Side-chain substitutions at the interface of a strand-pairing minibinder

A tryptophan on a helix near the C-terminus, the only one in the binding site, marked the surface of the target studied here. The target was an Activator of Hsp90 ATPase homologue 1/2-like C-terminal domain-containing protein from Hyphomicrobiales, and its partner was a 67-residue minibinder. All structures and changes in binding described below were predicted, and none was measured.

Target sequence: MNATANSKPSFVYVTYIATSPEKIWQALTKPDISEKYWFGYRVQADGGKGGRMTAHNPAGKLAHDDPIIESDPPKKLAYAWKPLYRDMTDERASRVTFTLEPFKGQTKLTIVHDEFDEGSKLFEMISAGWPAVLSSLKSFLETGKGLDPSWNEEAQKRAAAEA

Starting design: SRDRYTILGVAVIRYEDYVTVTVFFESGGGRYVFVERISLEEFDRLNLTGDEVVFRVIEELIERALR

This is the structural model for those sequences.
Amino acid sequence: MNATANSKPSFVYVTYIATSPEKIWQALTKPDISEKYWFGYRVQADGGKGGRMTAHNPAGKLAHDDPIIESDPPKKLAYAWKPLYRDMTDERASRVTFTLEPFKGQTKLTIVHDEFDEGSKLFEMISAGWPAVLSSLKSFLETGKGLDPSWNEEAQKRAAAEA
Amino acid sequence: SRDRYTILGVAVIRYEDYVTVTVFFESGGGRYVFVERISLEEFDRLNLTGDEVVFRVIEELIERALR
Repeated sequence: MNATANSKPSFVYVTYIATSPEKIWQALTKPDISEKYWFGYRVQADGGKGGRMTAHNPAGKLAHDDPIIESDPPKKLAYAWKPLYRDMTDERASRVTFTLEPFKGQTKLTIVHDEFDEGSKLFEMISAGWPAVLSSLKSFLETGKGLDPSWNEEAQKRAAAEA
Repeated sequence: SRDRYTILGVAVIRYEDYVTVTVFFESGGGRYVFVERISLEEFDRLNLTGDEVVFRVIEELIERALR
């Protein structure tokens, strides 16, 4: 019997943003802000723990409607993650956790995206997508402008080529 | 000495048999991506959850990439 590694895939991203935890929290939870850096997606948190995390794509179609698992503003936000319109919607919901910690005059943002099964295609997609979104978030909060959507496409191509 | 760099962010992606560490950084007006594969054994030893450990490992990887 071959020994089998049973660790599930997980994604972690860390970035430091020259702003307050409160401003990051607003950018993660308010659709009028998310559309400015999240490539036109309108992301909204409604109701805290037990409430809903929703996202509408740039065309206005509902892409996510997921339960909020934990909400401790401005420190921690966790929610389930399952896209409504992707070919891979037969995968189980995964979990997104944001943690915001003050660090030397900045805020350390950590995202953990886990609860994927082995071989998940959604895991590959989010692993390419989060760095672009979070780089755009940092740019928006520090300069007032998010990144160009073509940057997201290029980053995804480079991450796939390196994998 | 050399151009400064600013770390934009670090992705740590755990797969079944290895981990990739992807560093996004800015140097000389350009933006760059550096990817390193690390065995699960090495990843566990490095304990990349601590702030100091993460920065030291990332700086080491960037310096290797910029040589």

The binder's first strand lay alongside a target strand, with Val10, Val12 and Arg14 pairing through the backbone with target Val14, Val12 and Ser10. Between them, binder Ala11 and Ile13 faced an aromatic patch formed by target Phe11, Tyr13 and Phe123. Arg31, on the binder's third strand, rested against the target's tryptophan, Trp151, while Asp51, on its second helix, formed a salt bridge with target Lys108. Each mutant was built on the best design so far, termed the working design, and compared with it.

(1) Grafting V10I/Y15R/E16P onto the starting design improved its predicted grip on the target. Binder Ile10 kept the backbone pairing, while loop residue 15 exchanged packing against target Phe123 for a salt bridge with target Glu124. Binder Pro16 still touched target Glu118, but without the glutamate's repelling charge. Better charge matching on this acidic surface probably helped, and all three substitutions were retained.

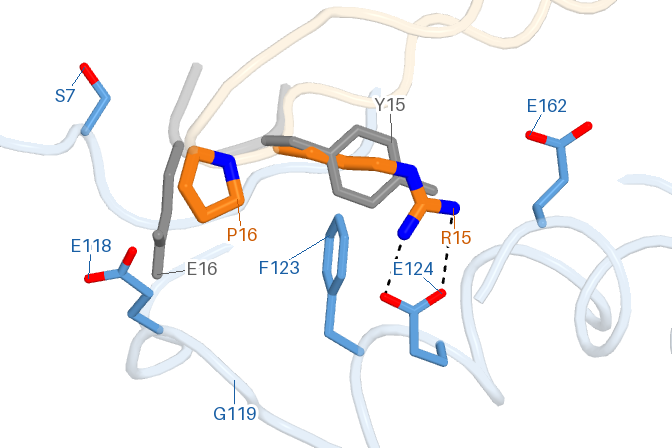
E16P and Y15R near target Glu118, Phe123 and Glu124, with old side chains in gray, new ones in orange and target residues in blue. In every panel, a dashed line is a polar contact in that particular model; the text goes by what most predictions agree on, which may be fewer bonds.

(2) For binding to the target, L8K/A11G/V33Q was predicted to be highly detrimental. Binder Leu8 had lain against target Lys138, Ala11 against target Phe11 and Tyr13, and Val33 against target Arg158. The mutant could not be placed reliably and was dropped. One lysine may have repelled the other, or glycine may have made the pairing strand too flexible.

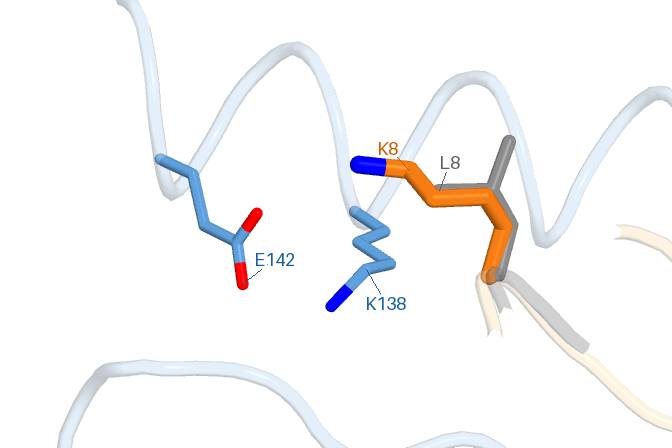
L8K beside target Lys138 and Glu142.

(3) According to the model, V12I/R31W likely enhanced binding. Binder Ile12 preserved the pairing with target Val12. Where Arg31 had touched target Trp151, Trp31 also reached target Ser135 and Ala155 and made a backbone hydrogen bond to target Arg158. The broad indole plausibly covered this helical surface better, although its effect was not isolated. Both substitutions were carried forward.

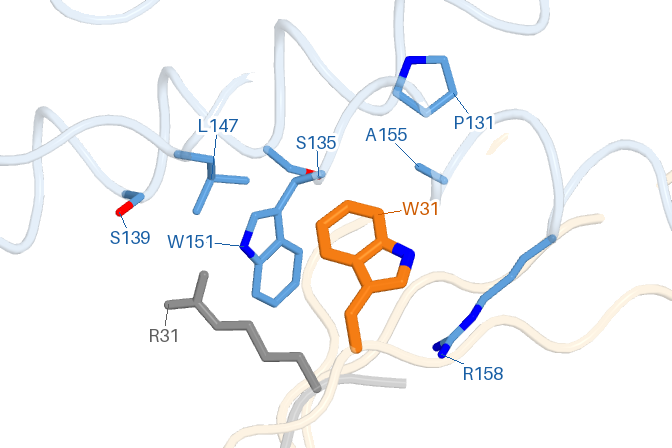
R31W among target Ser135, Trp151, Ala155 and Arg158.

(4) Introducing G9T/R15H into the working design greatly loosened its predicted hold. Binder Gly9 had grazed target Tyr13, Val14 and Thr15, and Arg15 had paired with target Glu124. No dependable complex emerged, and the mutant was set aside. A branched threonine may have crowded the paired strands, while a mostly uncharged histidine would be a poor salt-bridge partner.

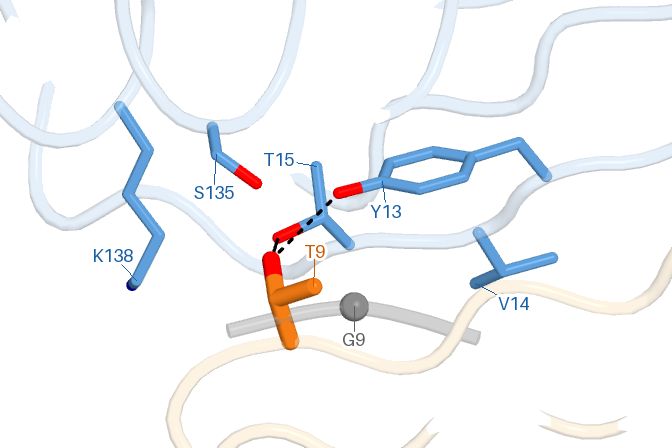
G9T beside target Tyr13, Val14 and Thr15.

(5) For predicted binding, R14K/G50E was beneficial. Binder Lys14 kept the pairing with target Ser10 but lacked the arginine's hydrogen bond to the backbone of target Asn6. Binder loop residue 50 had no lasting contact in either form, and Arg15 gained packing against target Phe123. These small differences did not clearly explain the gain. Both substitutions joined the working design.

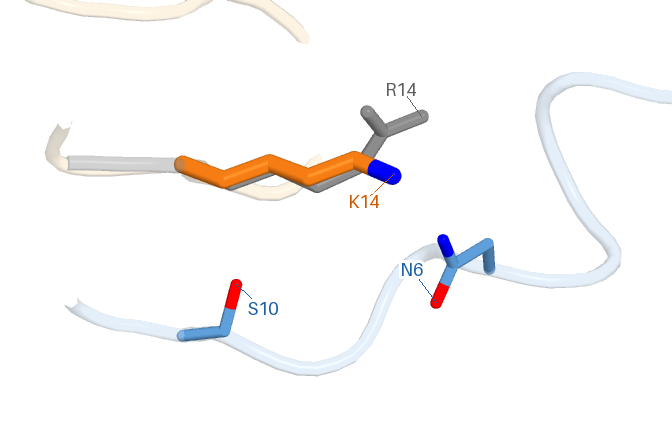
R14K with target Asn6 and Ser10.

(6) The model indicated that G9S/I13V/K14R likely diminished binding severely. Binder Val13 retained the isoleucine's contacts with target Phe11, Phe123 and Ser127, and Arg14 retained the backbone pairing. Binder Ser9, however, pressed against target Tyr13 and Thr15, the binder shifted, and its Leu8 left target Ser135. This suggested crowding at position 9, and the mutant was discarded.

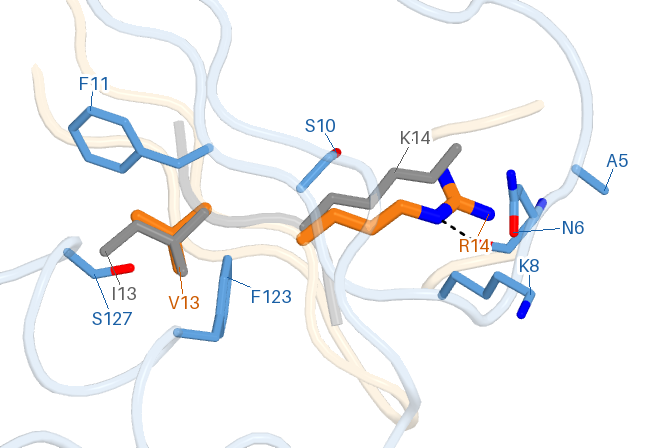
K14R and I13V with target Ser10, Phe11, Phe123 and Ser127.

(7) Adding A11E/Y18H to the working design weakened its computed grip. Binder Glu11 lay against target Phe11 and Tyr13, as alanine had, and loop residue 18 stayed off the interface. The binder gained contacts with target Ala155 and Ala159, but its Leu8, Ile13 and Arg15 lost those with target Ser135, Ser127 and Phe123, respectively. Burying a carboxylate against aromatic rings was the probable cost. Neither substitution was kept.

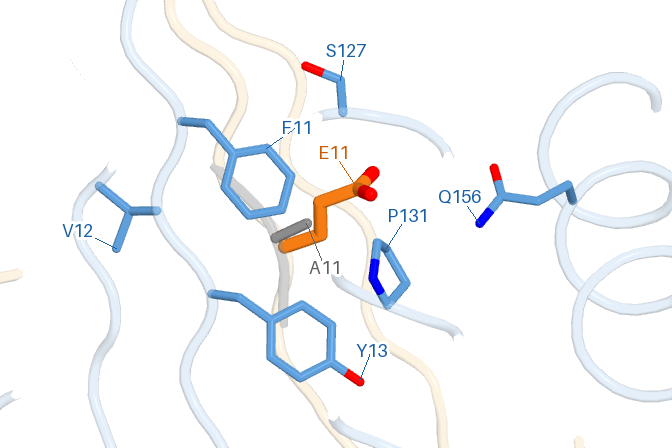
A11E against target Phe11 and Tyr13.

(8) For modelled binding, G9S/K14R was strongly detrimental. Binder Ser9 packed against target Tyr13 and Thr15 and hydrogen-bonded to the tyrosine, while Arg14 bonded to the backbone of target Asn6. Yet the binder moved again, losing packing at target Ser135 and Ser127 and the hydrogen bond from its Asp51 to target Tyr16. I13V was thus unnecessary for a loss like that of mutant 6, and the new bonds apparently could not offset the displacement. The working design stood.

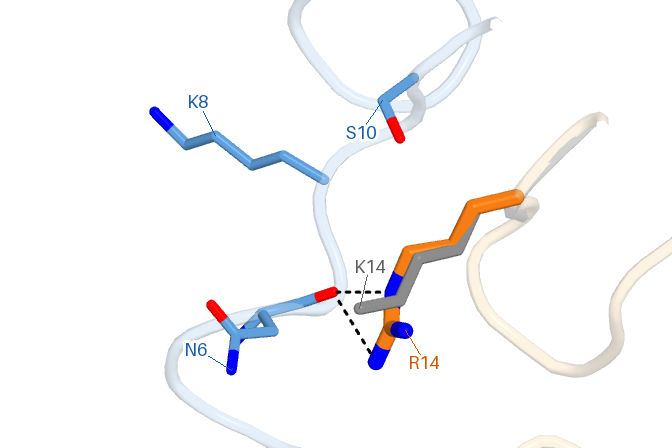
K14R near target Asn6, Lys8 and Ser10.

(9) Judging by the model, E26D/L40F likely strengthened binding. Shortening residue 26, on the binder's second strand, removed a faint contact with target Trp151. On its first helix, Phe40 brushed target Asn6 where leucine had brushed target Ala3. Binder Leu8 and Arg15 also lost packing against target Ser135 and Phe123, so the contacts left the improvement unexplained. Both substitutions were adopted.

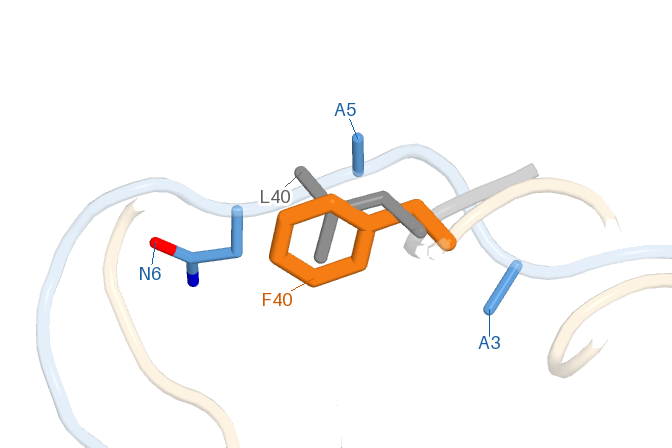
L40F near target Ala3, Ala5 and Asn6.

(10) Grafting A11E/G30R/I62V onto the working design sharply reduced its predicted grip. Binder residues 30 and 62 had no persistent target contact before or after, whereas Glu11 again brought a charge to target Phe11 and Tyr13. Binder Ile12 gained packing with target Val12, and Asp51 lost it with target Tyr16. The glutamate was the likeliest cause, though its companions may have deepened the loss, and none was retained.

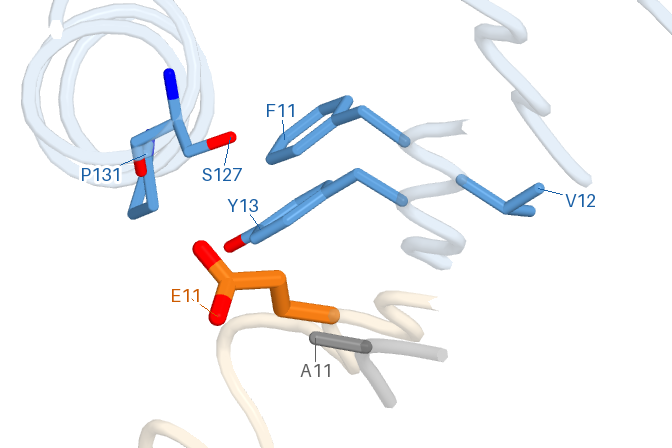
A11E with target Phe11, Val12 and Tyr13.

(11) For binding, Y5F/A11E was computed to be very harmful. Binder Tyr5 had occupied a loop without stable target contact, and Ala11 had sat on the aromatic patch. The mutant had no well-defined bound position and was rejected. Recurring losses with different partners implicated Glu11, although it was never tested alone.

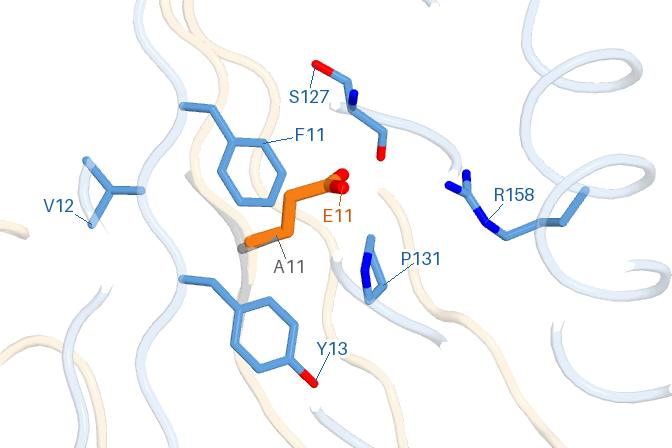
A11E near target Phe11, Tyr13 and Pro131.

(12) From the model's account, I10K/D51N likely weakened binding greatly. Binder Ile10 had paired with target Val14, and Asp51 had nestled among target Tyr16, Phe103 and Lys108, hydrogen-bonding to the tyrosine and forming a salt bridge with the lysine. No trustworthy arrangement was found, and the mutant was dropped. Asparagine could not supply that charge pair, and lysine favors strands less than isoleucine, so either might have been responsible.

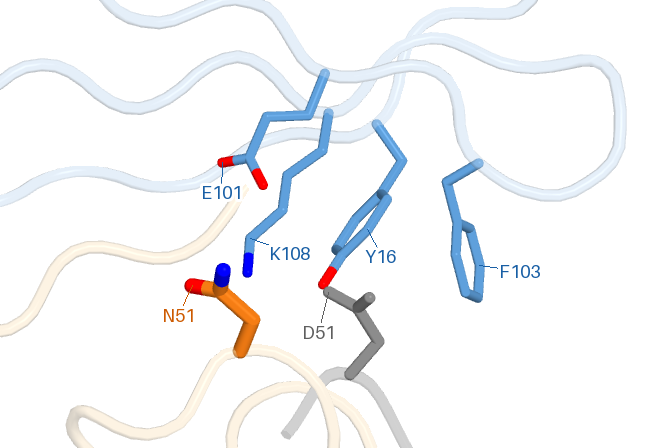
D51N, laid onto the earlier design's pose, with target Tyr16, Phe103 and Lys108.

(13) Placing I13V/K14R/R67A in the working design loosened its modelled hold considerably. Binder Val13 kept target Phe11 and Phe123 but no longer reached Ser127. Binder Arg14 maintained the strand pairing, terminal residue 67 remained off the interface, and Asp51 lost packing against target Tyr16 and Lys108. That distant loosening may have mattered, but no single substitution could be blamed. The working design was unchanged.

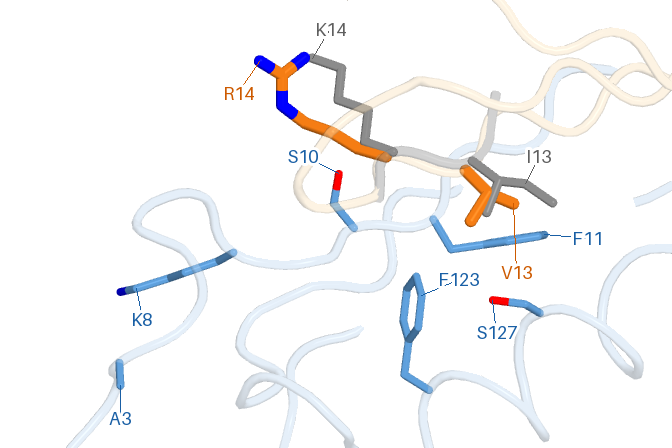
K14R and I13V beside target Ser10, Phe11, Phe123 and Ser127.

(14) For predicted binding, I12N/W31I was severely detrimental. Binder Ile12 had paired with target Val12, and Trp31 had leaned on target Trp151. The model could not settle on a complex, and the mutant was abandoned. Asparagine, a poor strand former, may have disturbed the middle of the pairing, with the loss of the indole perhaps contributing.

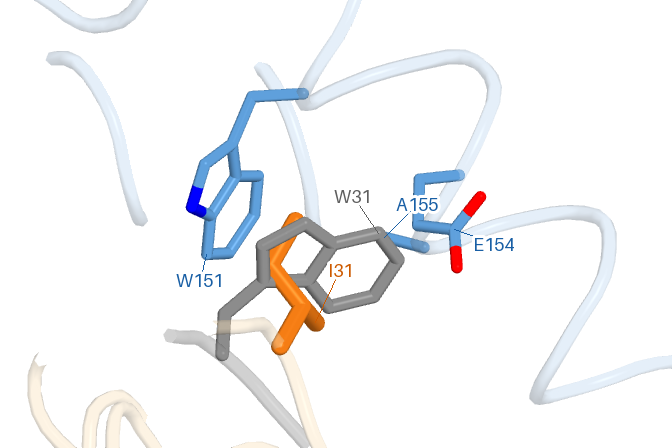
W31I near target Trp151, Glu154 and Ala155.

(15) By the model's estimate, G9L/W31I/R45S likely reduced binding drastically. The mutant put a bulky leucine where binder Gly9 had skimmed the target strand, removed the indole from target Trp151, and altered a first-helix residue with no regular target contact. Its bound position was uncertain, and it was not kept. Crowding at position 9 would fit the earlier threonine and serine results.

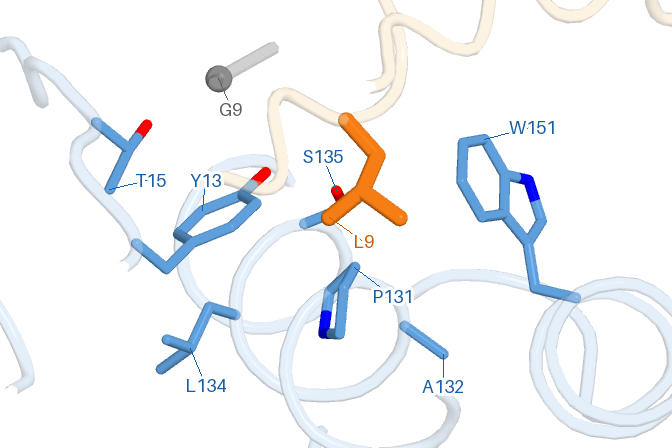
G9L, laid onto the earlier design's pose, with target Tyr13, Thr15 and Ser135.

(16) Grafting K14R/F24N/V33F onto the working design greatly weakened its predicted grip. Phe24, on the binder's second strand, had packed against target Tyr13 and Pro131, whereas Asn24 hydrogen-bonded to target Tyr13 and Ser135. Binder Arg14 added contact with target Met1, but Phe33 only grazed target Arg158, and Val35 and Asp51 lost packing with target Glu162 and Tyr16. Polar bonds seemingly made a poor replacement for nonpolar packing, and the mutant was discarded.

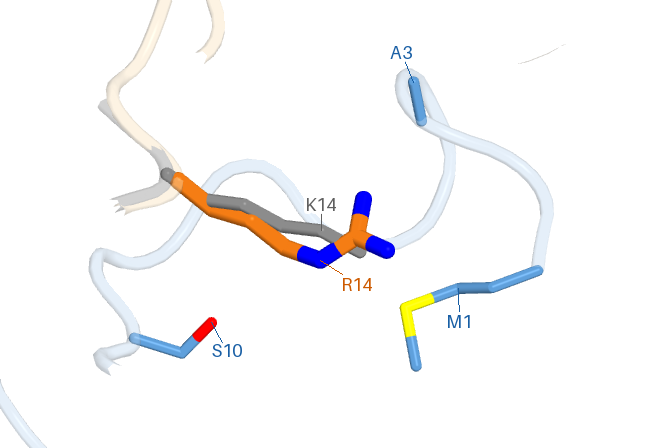
K14R with target Met1, Ala3 and Ser10.

(17) For binding to the target, L8Y/W31E/F40S was predicted to be roughly neutral. Binder Tyr8 kept the backbone bond to target Thr15 and packing against Trp151, while trading target Lys138 for Ser135 and Leu147. Binder Glu31 left target Trp151, and Ser40 left target Asn6. The binder shifted, gaining backbone bonds to target Tyr13 and Arg158, while its Ala11 parted from target Tyr13 and its Asp51 from target Tyr16. Gains and losses apparently cancelled, and the working design stayed as it was.

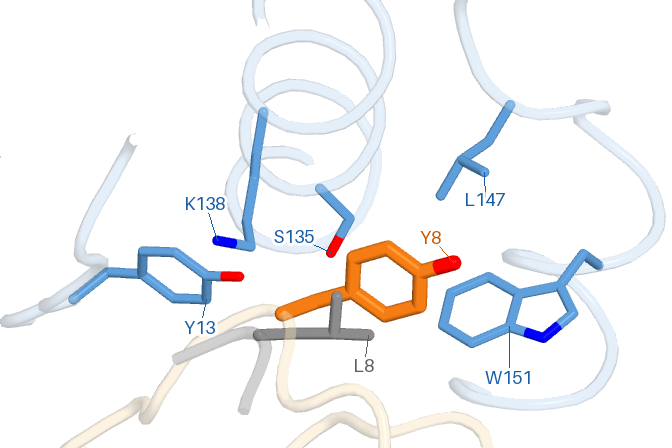
L8Y among target Ser135, Lys138, Leu147 and Trp151.

(18) According to the model, I13V/I58A likely enhanced binding. Binder Val13 held target Phe11 and Phe123 but gave up Ser127, and binder Ala11 lost target Tyr13. Residue 58, on the binder's second helix, had no sustained target contact, yet Trp31 gained packing against target Pro131, Ala132 and Ser135. The smaller side chains may have let the sheet settle against this helical surface. Both substitutions were kept.

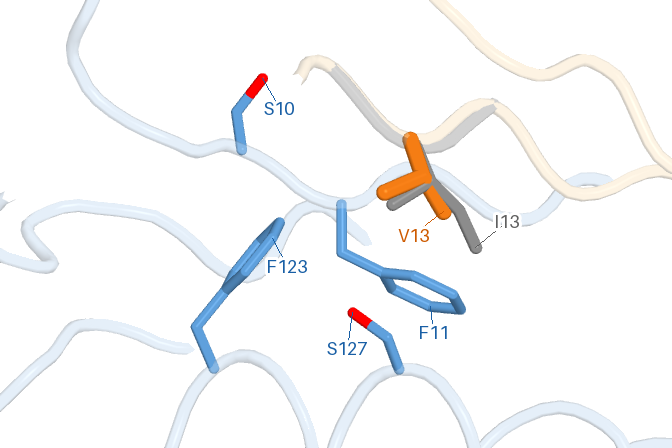
I13V with target Phe11, Phe123 and Ser127.

Mutant 18 was the best design overall, with a confidently modelled interface and far better predicted binding than the start. It carried V10I/V12I/I13V/R14K/Y15R/E16P/E26D/R31W/L40F/G50E/I58A.

Final design: SRDRYTILGIAIVKRPDYVTVTVFFDSGGGWYVFVERISFEEFDRLNLTEDEVVFRVAEELIERALR

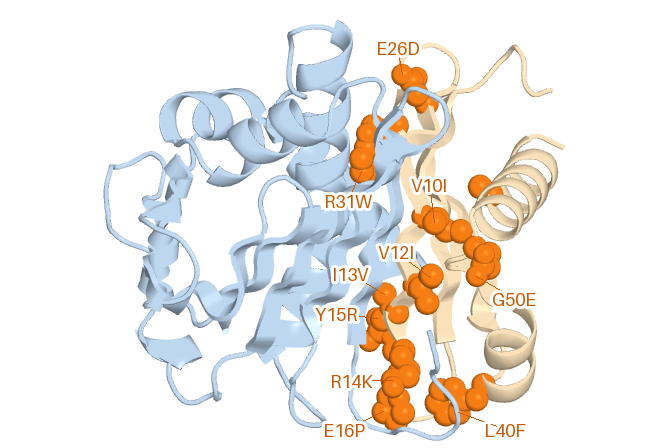
The final complex, with the target in pale blue, the binder in pale orange and side chains that differ from the start as orange spheres.

Taken together, the predictions favored a binder whose residues 8, 10, 12 and 14 bonded through the backbone to the target strand running from Ser10 to Thr15. Along the binder's strand they favored strand-forming isoleucines at 10 and 12, glycine in the tight space at 9, alanine against the aromatic patch at 11, and valine or isoleucine at 13. Lysine was preferred at 14, although every return to arginine came with other substitutions. The favored charges complemented the target: binder Arg15 opposite target Glu124, an uncharged residue 16 beside target Glu118, and binder Asp51 against target Lys108. Aromatic side chains completed the interface, with binder Phe24 on target Tyr13 and Pro131, Phe55 on target Tyr16 and Phe103, and Trp31 on the surface around target Trp151, though its loss was tolerated in a mutant carrying Tyr8.

The predictions disfavored binders with any side chain at 9, glutamate or glycine at 11, lysine at 8 or 10, or asparagine at 12, 24 or 51. Because substitutions always came in combination, these preferences remained inferences, best supported at positions 9 and 11, where losses recurred with different partners.